# Nanobody mutations against dihydrofolate reductase type A10

The target is dihydrofolate reductase type A10 from Escherichia coli.

Target sequence: MNISLIFANELITRAFGNQGKLPWQFIKEDMQFFQKTTENSVVVMGLNTWRSLPKMKKLGRDFIVISSTITEHEVLNNNIQIFKSFESFLEAFRDTTKPINVIGGVGLLSEAIEHASTVYMSSIHMVKPVHADVYVPVELMNKLYSDFKYPENILWVGDPIDSVYSLSIDKFVRPASLVGVPNDINT

Starting nanobody, numbered sequentially rather than by an antibody scheme: EVQLVESGGGLVQPGGSLTLSCAASGFTLKNLLVAWYRQAPGKKRELVAYITPNGGARYMKSVKGRFTISRDNAKNSVYLQMNSLRAEDTAVYYCAAPSGYSNDGYWGQGTLVTVSS

Modelled complex:
Amino acid sequence: MNISLIFANELITRAFGNQGKLPWQFIKEDMQFFQKTTENSVVVMGLNTWRSLPKMKKLGRDFIVISSTITEHEVLNNNIQIFKSFESFLEAFRDTTKPINVIGGVGLLSEAIEHASTVYMSSIHMVKPVHADVYVPVELMNKLYSDFKYPENILWVGDPIDSVYSLSIDKFVRPASLVGVPNDINT
Amino acid sequence: EVQLVESGGGLVQPGGSLTLSCAASGFTLKNLLVAWYRQAPGKKRELVAYITPNGGARYMKSVKGRFTISRDNAKNSVYLQMNSLRAEDTAVYYCAAPSGYSNDGYWGQGTLVTVSS
């Protein structure tokens, strides 16, 4: 299975969300990266992330929501697939060759990082202070920097004269084991 | 008792150089991103540069090619080498890092850099 995380946070505060929305204004370059990277992939998220997600074109995306509380009517009306746990999703998709992108919230990202081979993290600085009520946990950041090495910069937008923000998108890759053994997700 | 302490600020002529230091005490910078910010009088605080735990550096356009950020994990410190200084680089410079104890992050008290004839 090819599992990636895709998420964004504020550079110092680790701000992730505010009252069910992003804590910053619309950032075109981040959205364009997100849309391009999730095309033709399985897109996995928690219920709160699904409810806050802007409407997206299908473009080969399979939307998966991890929730034990979602109603049958919400499932039928939104053409999504539901799993009660991340583990049940992994079992059902164990043989997929399609890329899997886990996009949030912070609880699901914290669980999924143990299975991920790649993390795409956006680091955002806003000229105006951001307000947030959801933050990326320090444990998640510690695992990212300890288990994933050699970040590749995918995109940098940093012009303080003309910009209201800066953006860095970095690709973190988990080192392969000595014998190519994948992350243990089935024992 | 956790703190970041900046040093190395001062008065310098245009075209001159300074090295700023950011030293942590009470916690380890090894696994943390560290950033430099600056605030000029009457202006909003702005990002200058930052360095990832693995040594990847990012620079705002206004300082790229003139400033170099580096880290020395053995000394628990991060440095900002500032070359070809200009009057518009005059500001209080702060170092900052994400915190495990609060969502505000760790911030130093700042060090003043004045670029003037």
């Amino acid at each position: 299975m090819n599992i990636s995380l895709i998420f964004a946070n504020e550079l110092i505060t680790r701000a992730f969300g505010n009252q069910g929305k992003l804590p910053w204004q619309f950032i075109k370059e981040d959205m364009q990266f997100f849309q391009k990277t999730t095309e033709n992939s399985v897109v996995v998220m928690g219920l709160n992330t699904w409810r806050s997600l802007p409407k997206m074109k299908k473009l080969g995306r399979d939307f998966i929501v991890i929730s034990s509380t979602i109603t049958e009517h919400e499932v039928l009306n939104n053409n999504i697939q539901i799993f009660k746990s991340f583990e049940s999703f992994l079992e059902a998709f164990r043989d997929t060759t399609k890329p899997i992108n886990v996009i949030g919230g912070v609880g699901l990202l914290s669980e999924a990082i143990e299975h991920a081979s790649t993390v795409y993290m956006s680091s955002i600085h806003m000229v105006k202070p951001v307000h947030a009520d959801v933050y990326v946990p320090v444990e998640l950041m510690n695992k990212l920097y300890s288990d994933f090495k050699y970040p590749e910069n995918i995109l940098w937008v940093g012009d303080p004269i003309d910009s209201v923000y800066s953006l860095s998108i970095d690709k973190f890759v988990r080192p392969a084991s000595l014998v190519g053994v994948p992350n243990d997700i089935n024992t | 008792e956790v703190q970041l302490v900046e040093s190395g600020g001062g008065l310098v002529q245009p075209g001159g150089s300074l090295t700023l230091s950011c030293a942590a005490s009470g916690f380890t910078l090894k696994n943390l991103l560290v950033a430099w910010y600056r605030q000029a009088p009457g202006k909003k605080r702005e990002l200058v540069a930052y360095i990832t735990p693995n040594g990847g550096a990012r620079y705002m356009k206004s300082v790229k090619g003139r400033f170099t950020i580096s880290r020395d994990n053995a000394k628990n410190s991060v440095y900002l080498q500032m070359n070809s200084l200009r009057a518009e680089d005059t500001a209080v410079y702060y170092c900052a890092a994400p915190s495990g104890y609060s969502n505000d992050g760790y911030w130093g008290q700042g060090t003043l850099v004045t670029v003037s004839s």

All structures and binding changes here are computed predictions, not measurements.

## Tyr59→Val

In the starting design, our first reference, CDR2 residue Tyr59 hydrogen-bonds through its backbone to target Trp156. Our model estimates that valine probably diminishes binding, so it is dropped. Val59 only grazes Trp156, perhaps because its branched side chain shifts the backbone.

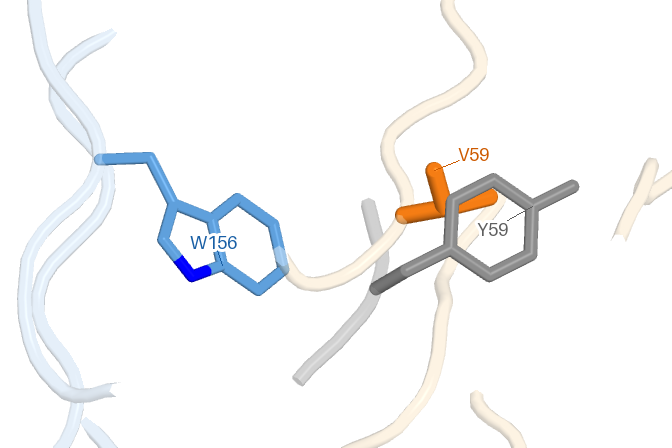
Tyr59→Val beside target Trp156, with the old side chain gray, the new one orange and the target blue. Dashes in these pictures mark polar contacts in a single prediction; some don't hold up in repeat predictions, and the text doesn't count them.

## Arg58→Asn, Pro98→Tyr, Ser99→Ile

Arg58 in CDR2 lies against target Asn153 and Trp156, hydrogen-bonds to Ser168 and forms a salt bridge with Asp170. In CDR3, Pro98 touches target Ile12, and the Ser99 backbone bonds to target Arg14.

On this prediction, the mutations would make binding far weaker, and the reference stands. Tyr98 reaches more target residues, but the salt bridge and both hydrogen bonds disappear. Lost polar contacts and added bulk could both contribute.

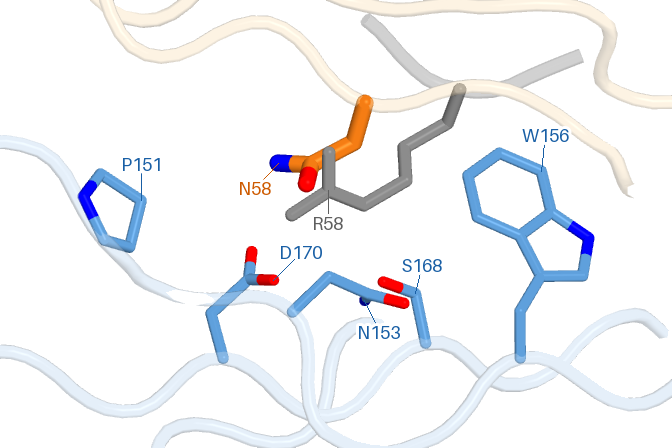
Arg58→Asn among target Asn153, Trp156, Ser168 and Asp170.

## Asn54→Gln, Arg58→Met, Pro98→Ser

Asn54 in CDR2 skims target loop 148–151, while Arg58 pairs with target Asp170 and Pro98 meets target Ile12. Introduced together, these mutations leave predicted affinity about the same and are not kept.

Met58 rests on target residues 151–153 without a salt bridge, and Ser98 bonds to the target's Ile12 backbone. Gains and losses may cancel.

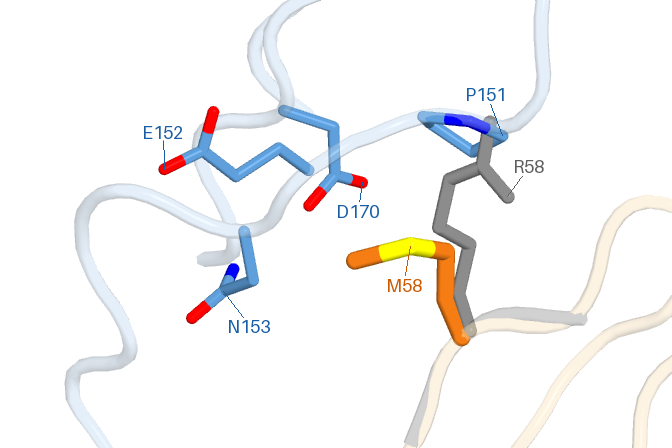
Arg58→Met near target Pro151, Glu152, Asn153 and Asp170, with the old binder overlaid on the new pose.

## Thr52→Asn, Asn54→Gln, Arg58→Met

Thr52 in CDR2 has no stable contact, Asn54 has only faint ones, and Arg58 holds its salt bridge. The computed verdict is a probable loss, leaving the reference unchanged.

Asn52 makes little contact, and Gln54 bonds to the target's Phe148 backbone. Met58 retains only target Trp156, a sacrifice that may outweigh the new bond.

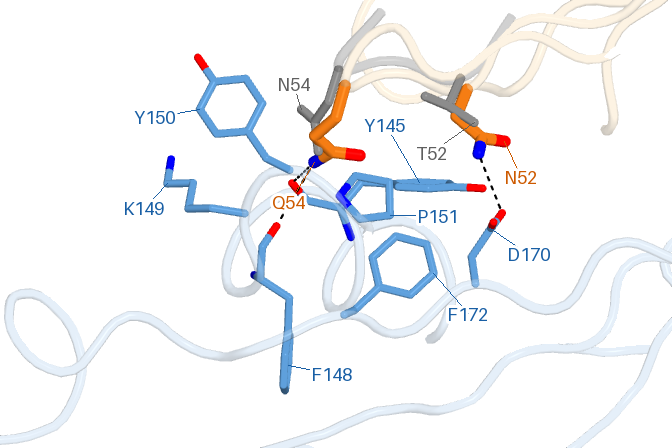
Asn54→Gln and Thr52→Asn near target Tyr145, Phe148, Pro151 and Asp170.

## Thr52→Asn, Asn54→Gln, Pro98→Ser

This variant changes the scarcely engaged Thr52 and Asn54, plus Pro98 on target Ile12. As modelled, it renders the binder slightly stickier and becomes the reference.

Gln54 bonds to the backbone of target Tyr145 and Phe148, and Ser98 to that of target Ile12. Asn52 just brushes target Pro151. Adding bonds while retaining Arg58 may explain the gain, though no single mutation can be credited.

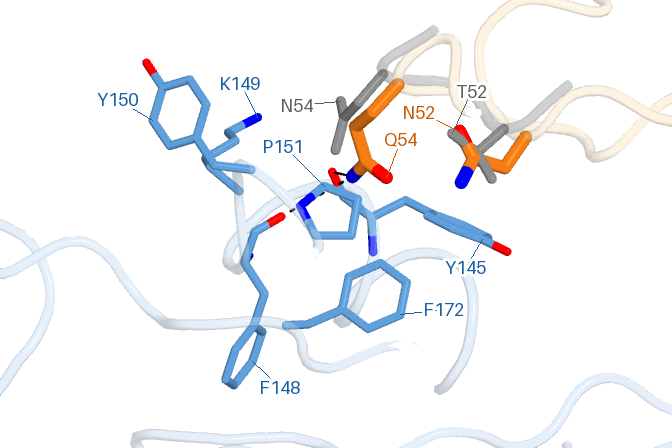
Asn54→Gln and Thr52→Asn beside target Tyr145, Phe148 and Pro151.

## Ser98→Leu

Ser98 touches target Ile12 and bonds to its backbone. Our model estimates that leucine greatly diminishes binding, so serine stays.

Leu98 contacts target Ile12, Arg14 and Tyr145, but the hydrogen bond is gone, as is Gln54's bond to target Tyr145. Leucine may be too long to fit without displacing other parts of the binder.

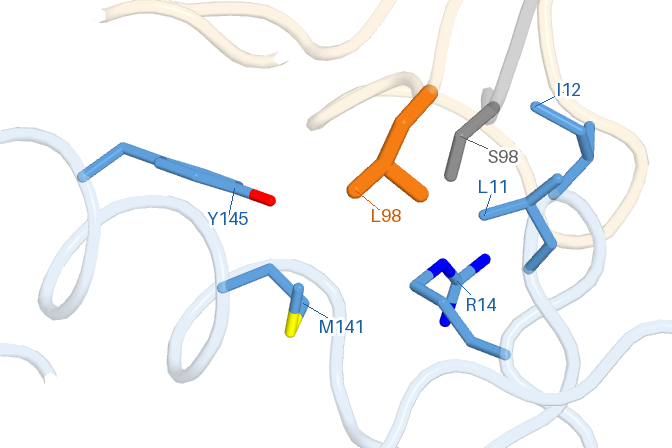
Ser98→Leu among target Ile12, Arg14 and Tyr145.

## Gln54→Asn, Gly100→Asp, Asp104→Ser

Gln54 bonds to the target backbone at Tyr145 and Phe148. In CDR3, Gly100 grazes target Val138, and Asp104 grazes target Ile12 and Thr13. On this prediction, the mutations would make binding weaker, and none is kept.

The CDR3 positions remain peripheral, while Asn54 loses both bonds. Its shorter reach is a plausible cause, although the mutation is not tested alone.

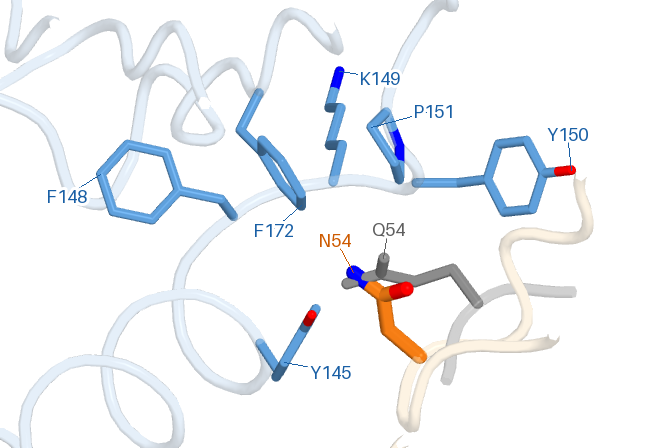
Gln54→Asn beside target Tyr145, Phe148 and Pro151.

## Gly56→Ala

Gly56 in CDR2 has no lasting contact with the target. Introduced into the binder, alanine improves predicted affinity and joins the reference.

Its methyl group rests on target Pro151. It probably fills a small nonpolar gap, and may also steady the loop, since alanine is less flexible than glycine.

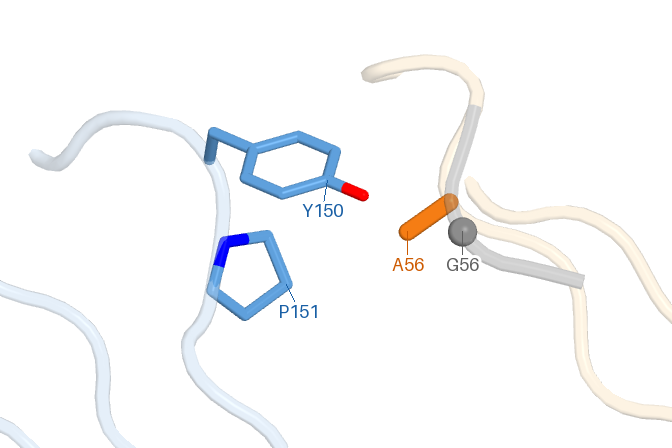
Gly56→Ala beside target Tyr150 and Pro151.

## Asn52→Ile, Arg58→Leu, Asp104→Gln

Asn52 now touches target Tyr145, Arg58 bonds to target Ser168 and Asp170, and Asp104 sits at the interface edge. The computed verdict is neutral, and the reference holds.

Ile52 and Gln104 keep their predecessors' contacts. Leu58 trades polar bonds for packing on target residues 151–153 and Asp170. New hydrogen bonds from binder Lys30 to target Thr187 may help compensate.

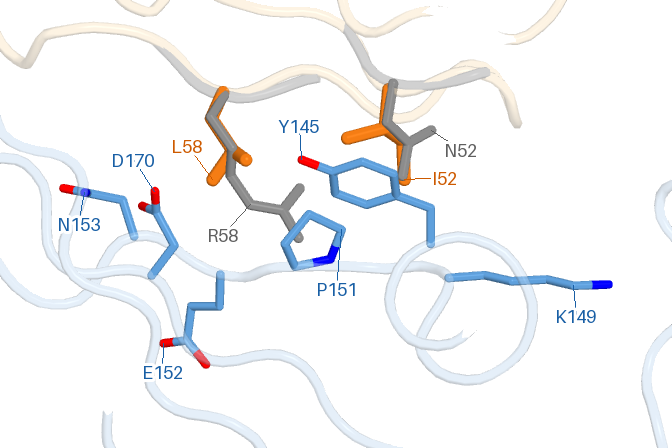
Arg58→Leu and Asn52→Ile near target Tyr145, Pro151 and Asp170, with the old binder overlaid on the new pose.

## Ala35→Met, Arg58→Ser, Gly100→Ile

Ala35 in CDR1 lightly touches target Leu11 and Ile12, Gly100 skims target Arg14 and Val138, and Arg58 bonds to target Ser168 and Asp170. As modelled, the mutations render the binder less sticky and are dropped.

Met35 and Ile100 pack more closely on those nonpolar neighbours, but Ser58 makes neither of arginine's bonds. The added packing apparently cannot offset the losses.

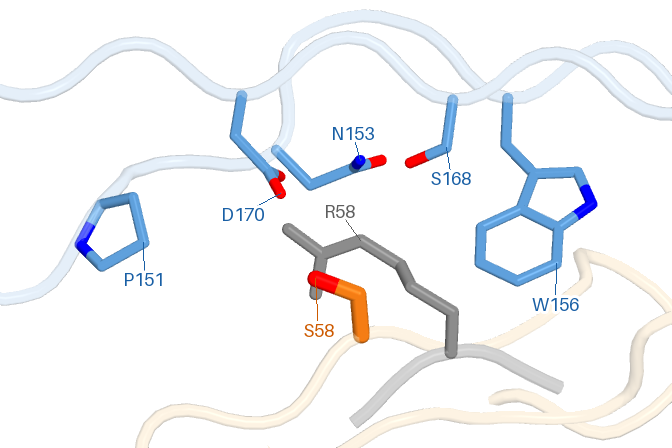
Arg58→Ser among target Asn153, Trp156, Ser168 and Asp170.

## Asp104→Leu

Asp104 makes only glancing contact with target Ile12 and Thr13. Our model estimates that leucine leaves binding essentially unchanged, so aspartate stays. Leu104 is equally peripheral, suggesting that a hydrophobic side chain has little to bury against here.

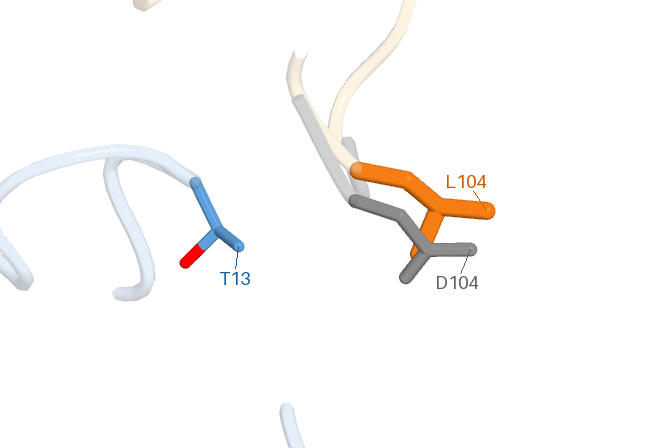
Asp104→Leu near target Thr13.

## Asn52→Phe

Asn52 rests against target Tyr145 alone. On this prediction, phenylalanine would make binding stronger, and the variant becomes the reference.

The ring contacts target Met121, Tyr145, Pro151, Asp170 and Phe172. Filling this largely hydrophobic pocket appears to outweigh the hydrogen bonds lost from Arg58 to target Ser168 and from Tyr59 to target Trp156.

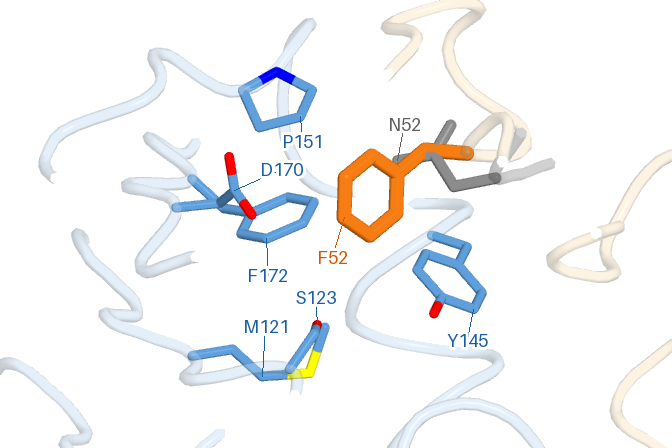
Asn52→Phe among target Met121, Tyr145, Pro151, Asp170 and Phe172.

## Gly100→Thr

Gly100 lies at the fringe of target Arg14 and Val138. Introduced into the binder, threonine conserves predicted affinity and is not adopted.

Thr100 packs against Val138, but binder Ser98 and Asn103 each lose a hydrogen bond, possibly cancelling the benefit.

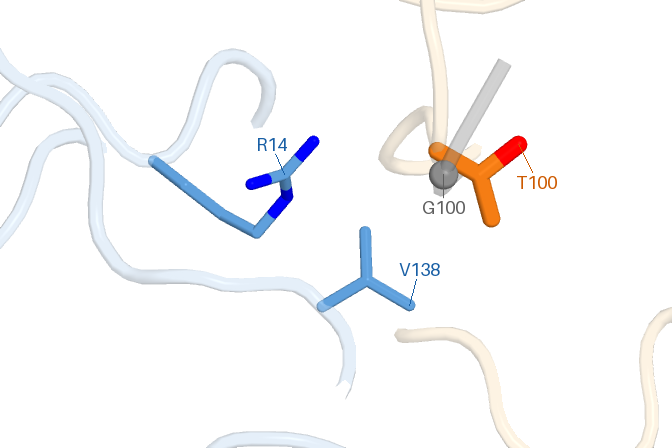
Gly100→Thr near target Arg14 and Val138.

## Gly100→Ser

The same glycine, loosely touching target Arg14 and Val138, becomes serine. The computed verdict is neutral, so glycine remains.

The Ser100 backbone bonds to Arg14 while binder Ser98 and Asn103 lose their hydrogen bonds. The loop seems to exchange contacts without a net gain.

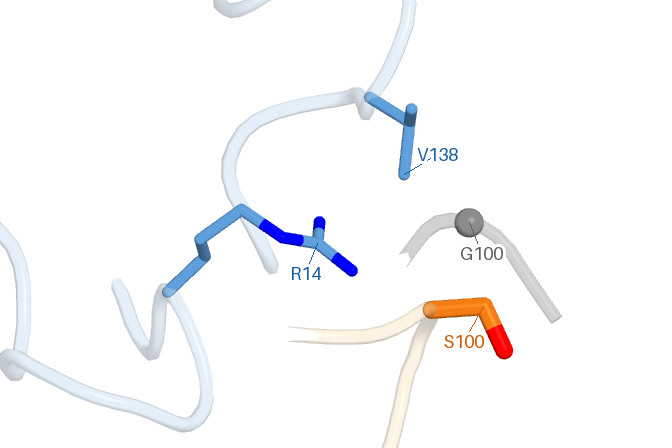
Gly100→Ser near target Arg14 and Val138.

## Tyr50→Asp

Tyr50 in CDR2 lies against target Leu11. As modelled, aspartate renders the binder less sticky, and tyrosine is retained.

Asp50 hardly reaches Leu11, and binder Gln54 loses its bonds to the target backbone. A short, charged side chain is probably a poor substitute for a ring on this nonpolar surface.

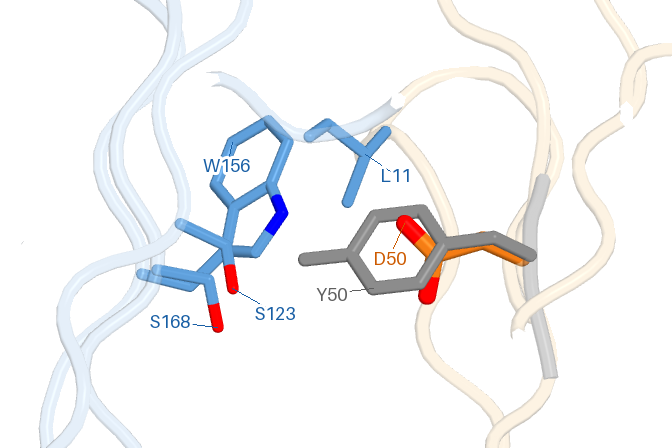
Tyr50→Asp among target Leu11, Ser123, Trp156 and Ser168.

## Asn103→Tyr

Asn103 in CDR3 hydrogen-bonds to target Arg14 and touches target Tyr135. Our model estimates that tyrosine does not appreciably change binding, and the reference stands.

Tyr103 keeps the Tyr135 contact but loses the bond. The binder's Gly100 backbone bonds to Arg14 instead, which may compensate.

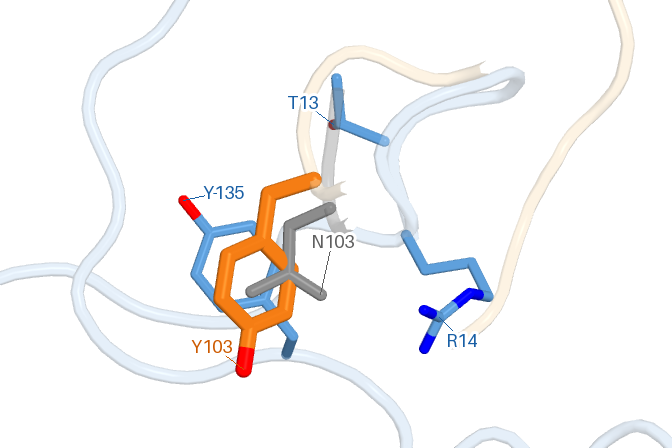
Asn103→Tyr near target Thr13, Arg14 and Tyr135.

## Ser98→Val

Ser98 still sits on target Ile12 and bonds to its backbone. On this prediction, valine would make binding about the same, so serine stays.

Val98 gives up the bond and packs against target Ile12 and Arg14. The bond therefore seems dispensable, which points to size as leucine's problem.

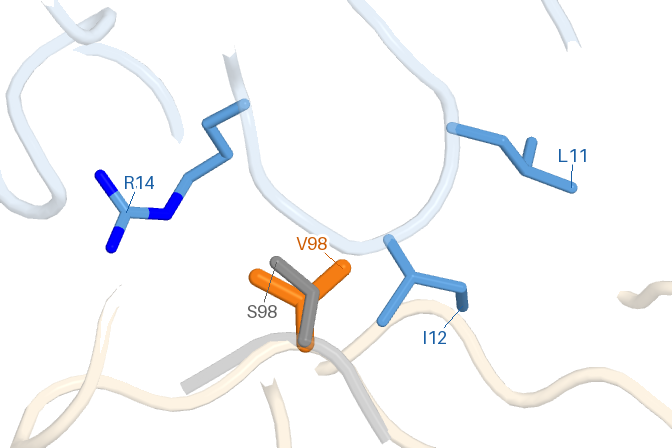
Ser98→Val beside target Leu11, Ile12 and Arg14.

## Thr52→Phe, Asn54→Gln, Gly56→Ala and Pro98→Ser together

The best design overall carries these four mutations. It is predicted to bind far better than the starting nanobody, with a confidently modelled interface.

Final sequence: EVQLVESGGGLVQPGGSLTLSCAASGFTLKNLLVAWYRQAPGKKRELVAYIFPQGAARYMKSVKGRFTISRDNAKNSVYLQMNSLRAEDTAVYYCAASSGYSNDGYWGQGTLVTVSS

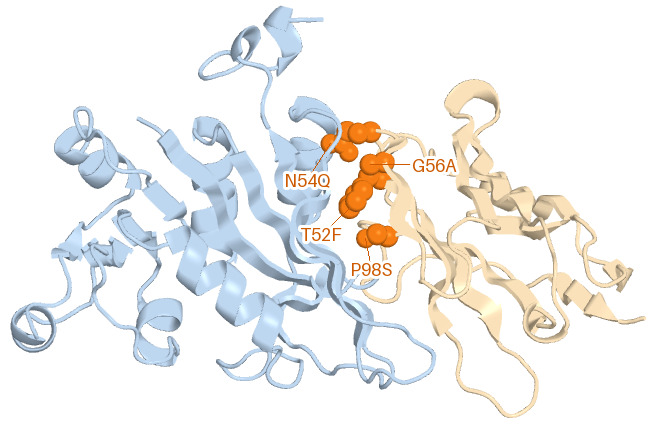
The final complex, with the target pale blue, the binder pale orange and the mutated side chains as orange spheres.

## What the predictions favor

The clearest predicted gains come from nonpolar packing in CDR2: phenylalanine at binder position 52, in the pocket lined by target Met121, Tyr145, Pro151 and Phe172, and alanine at 56, against target Pro151. Glutamine at 54 reaches target backbone groups that asparagine misses, though its effect is never isolated.

The predictions also favor keeping Tyr50 on target Leu11 and Arg58 paired with target Asp170. Variants replacing Arg58 are neutral at best, but all carry other mutations. Binder Leu33, Tyr37, Leu47 and Ala96 complete the packing around target Leu11 and Ile12, while Met60 covers target Trp156.

In CDR3, position 98 suits a compact residue such as serine or valine, and single mutations at 100, 103 and 104 bring no predicted gain. The predictions argue against bulk at 98, aspartate at 50 and, less firmly, valine at 59.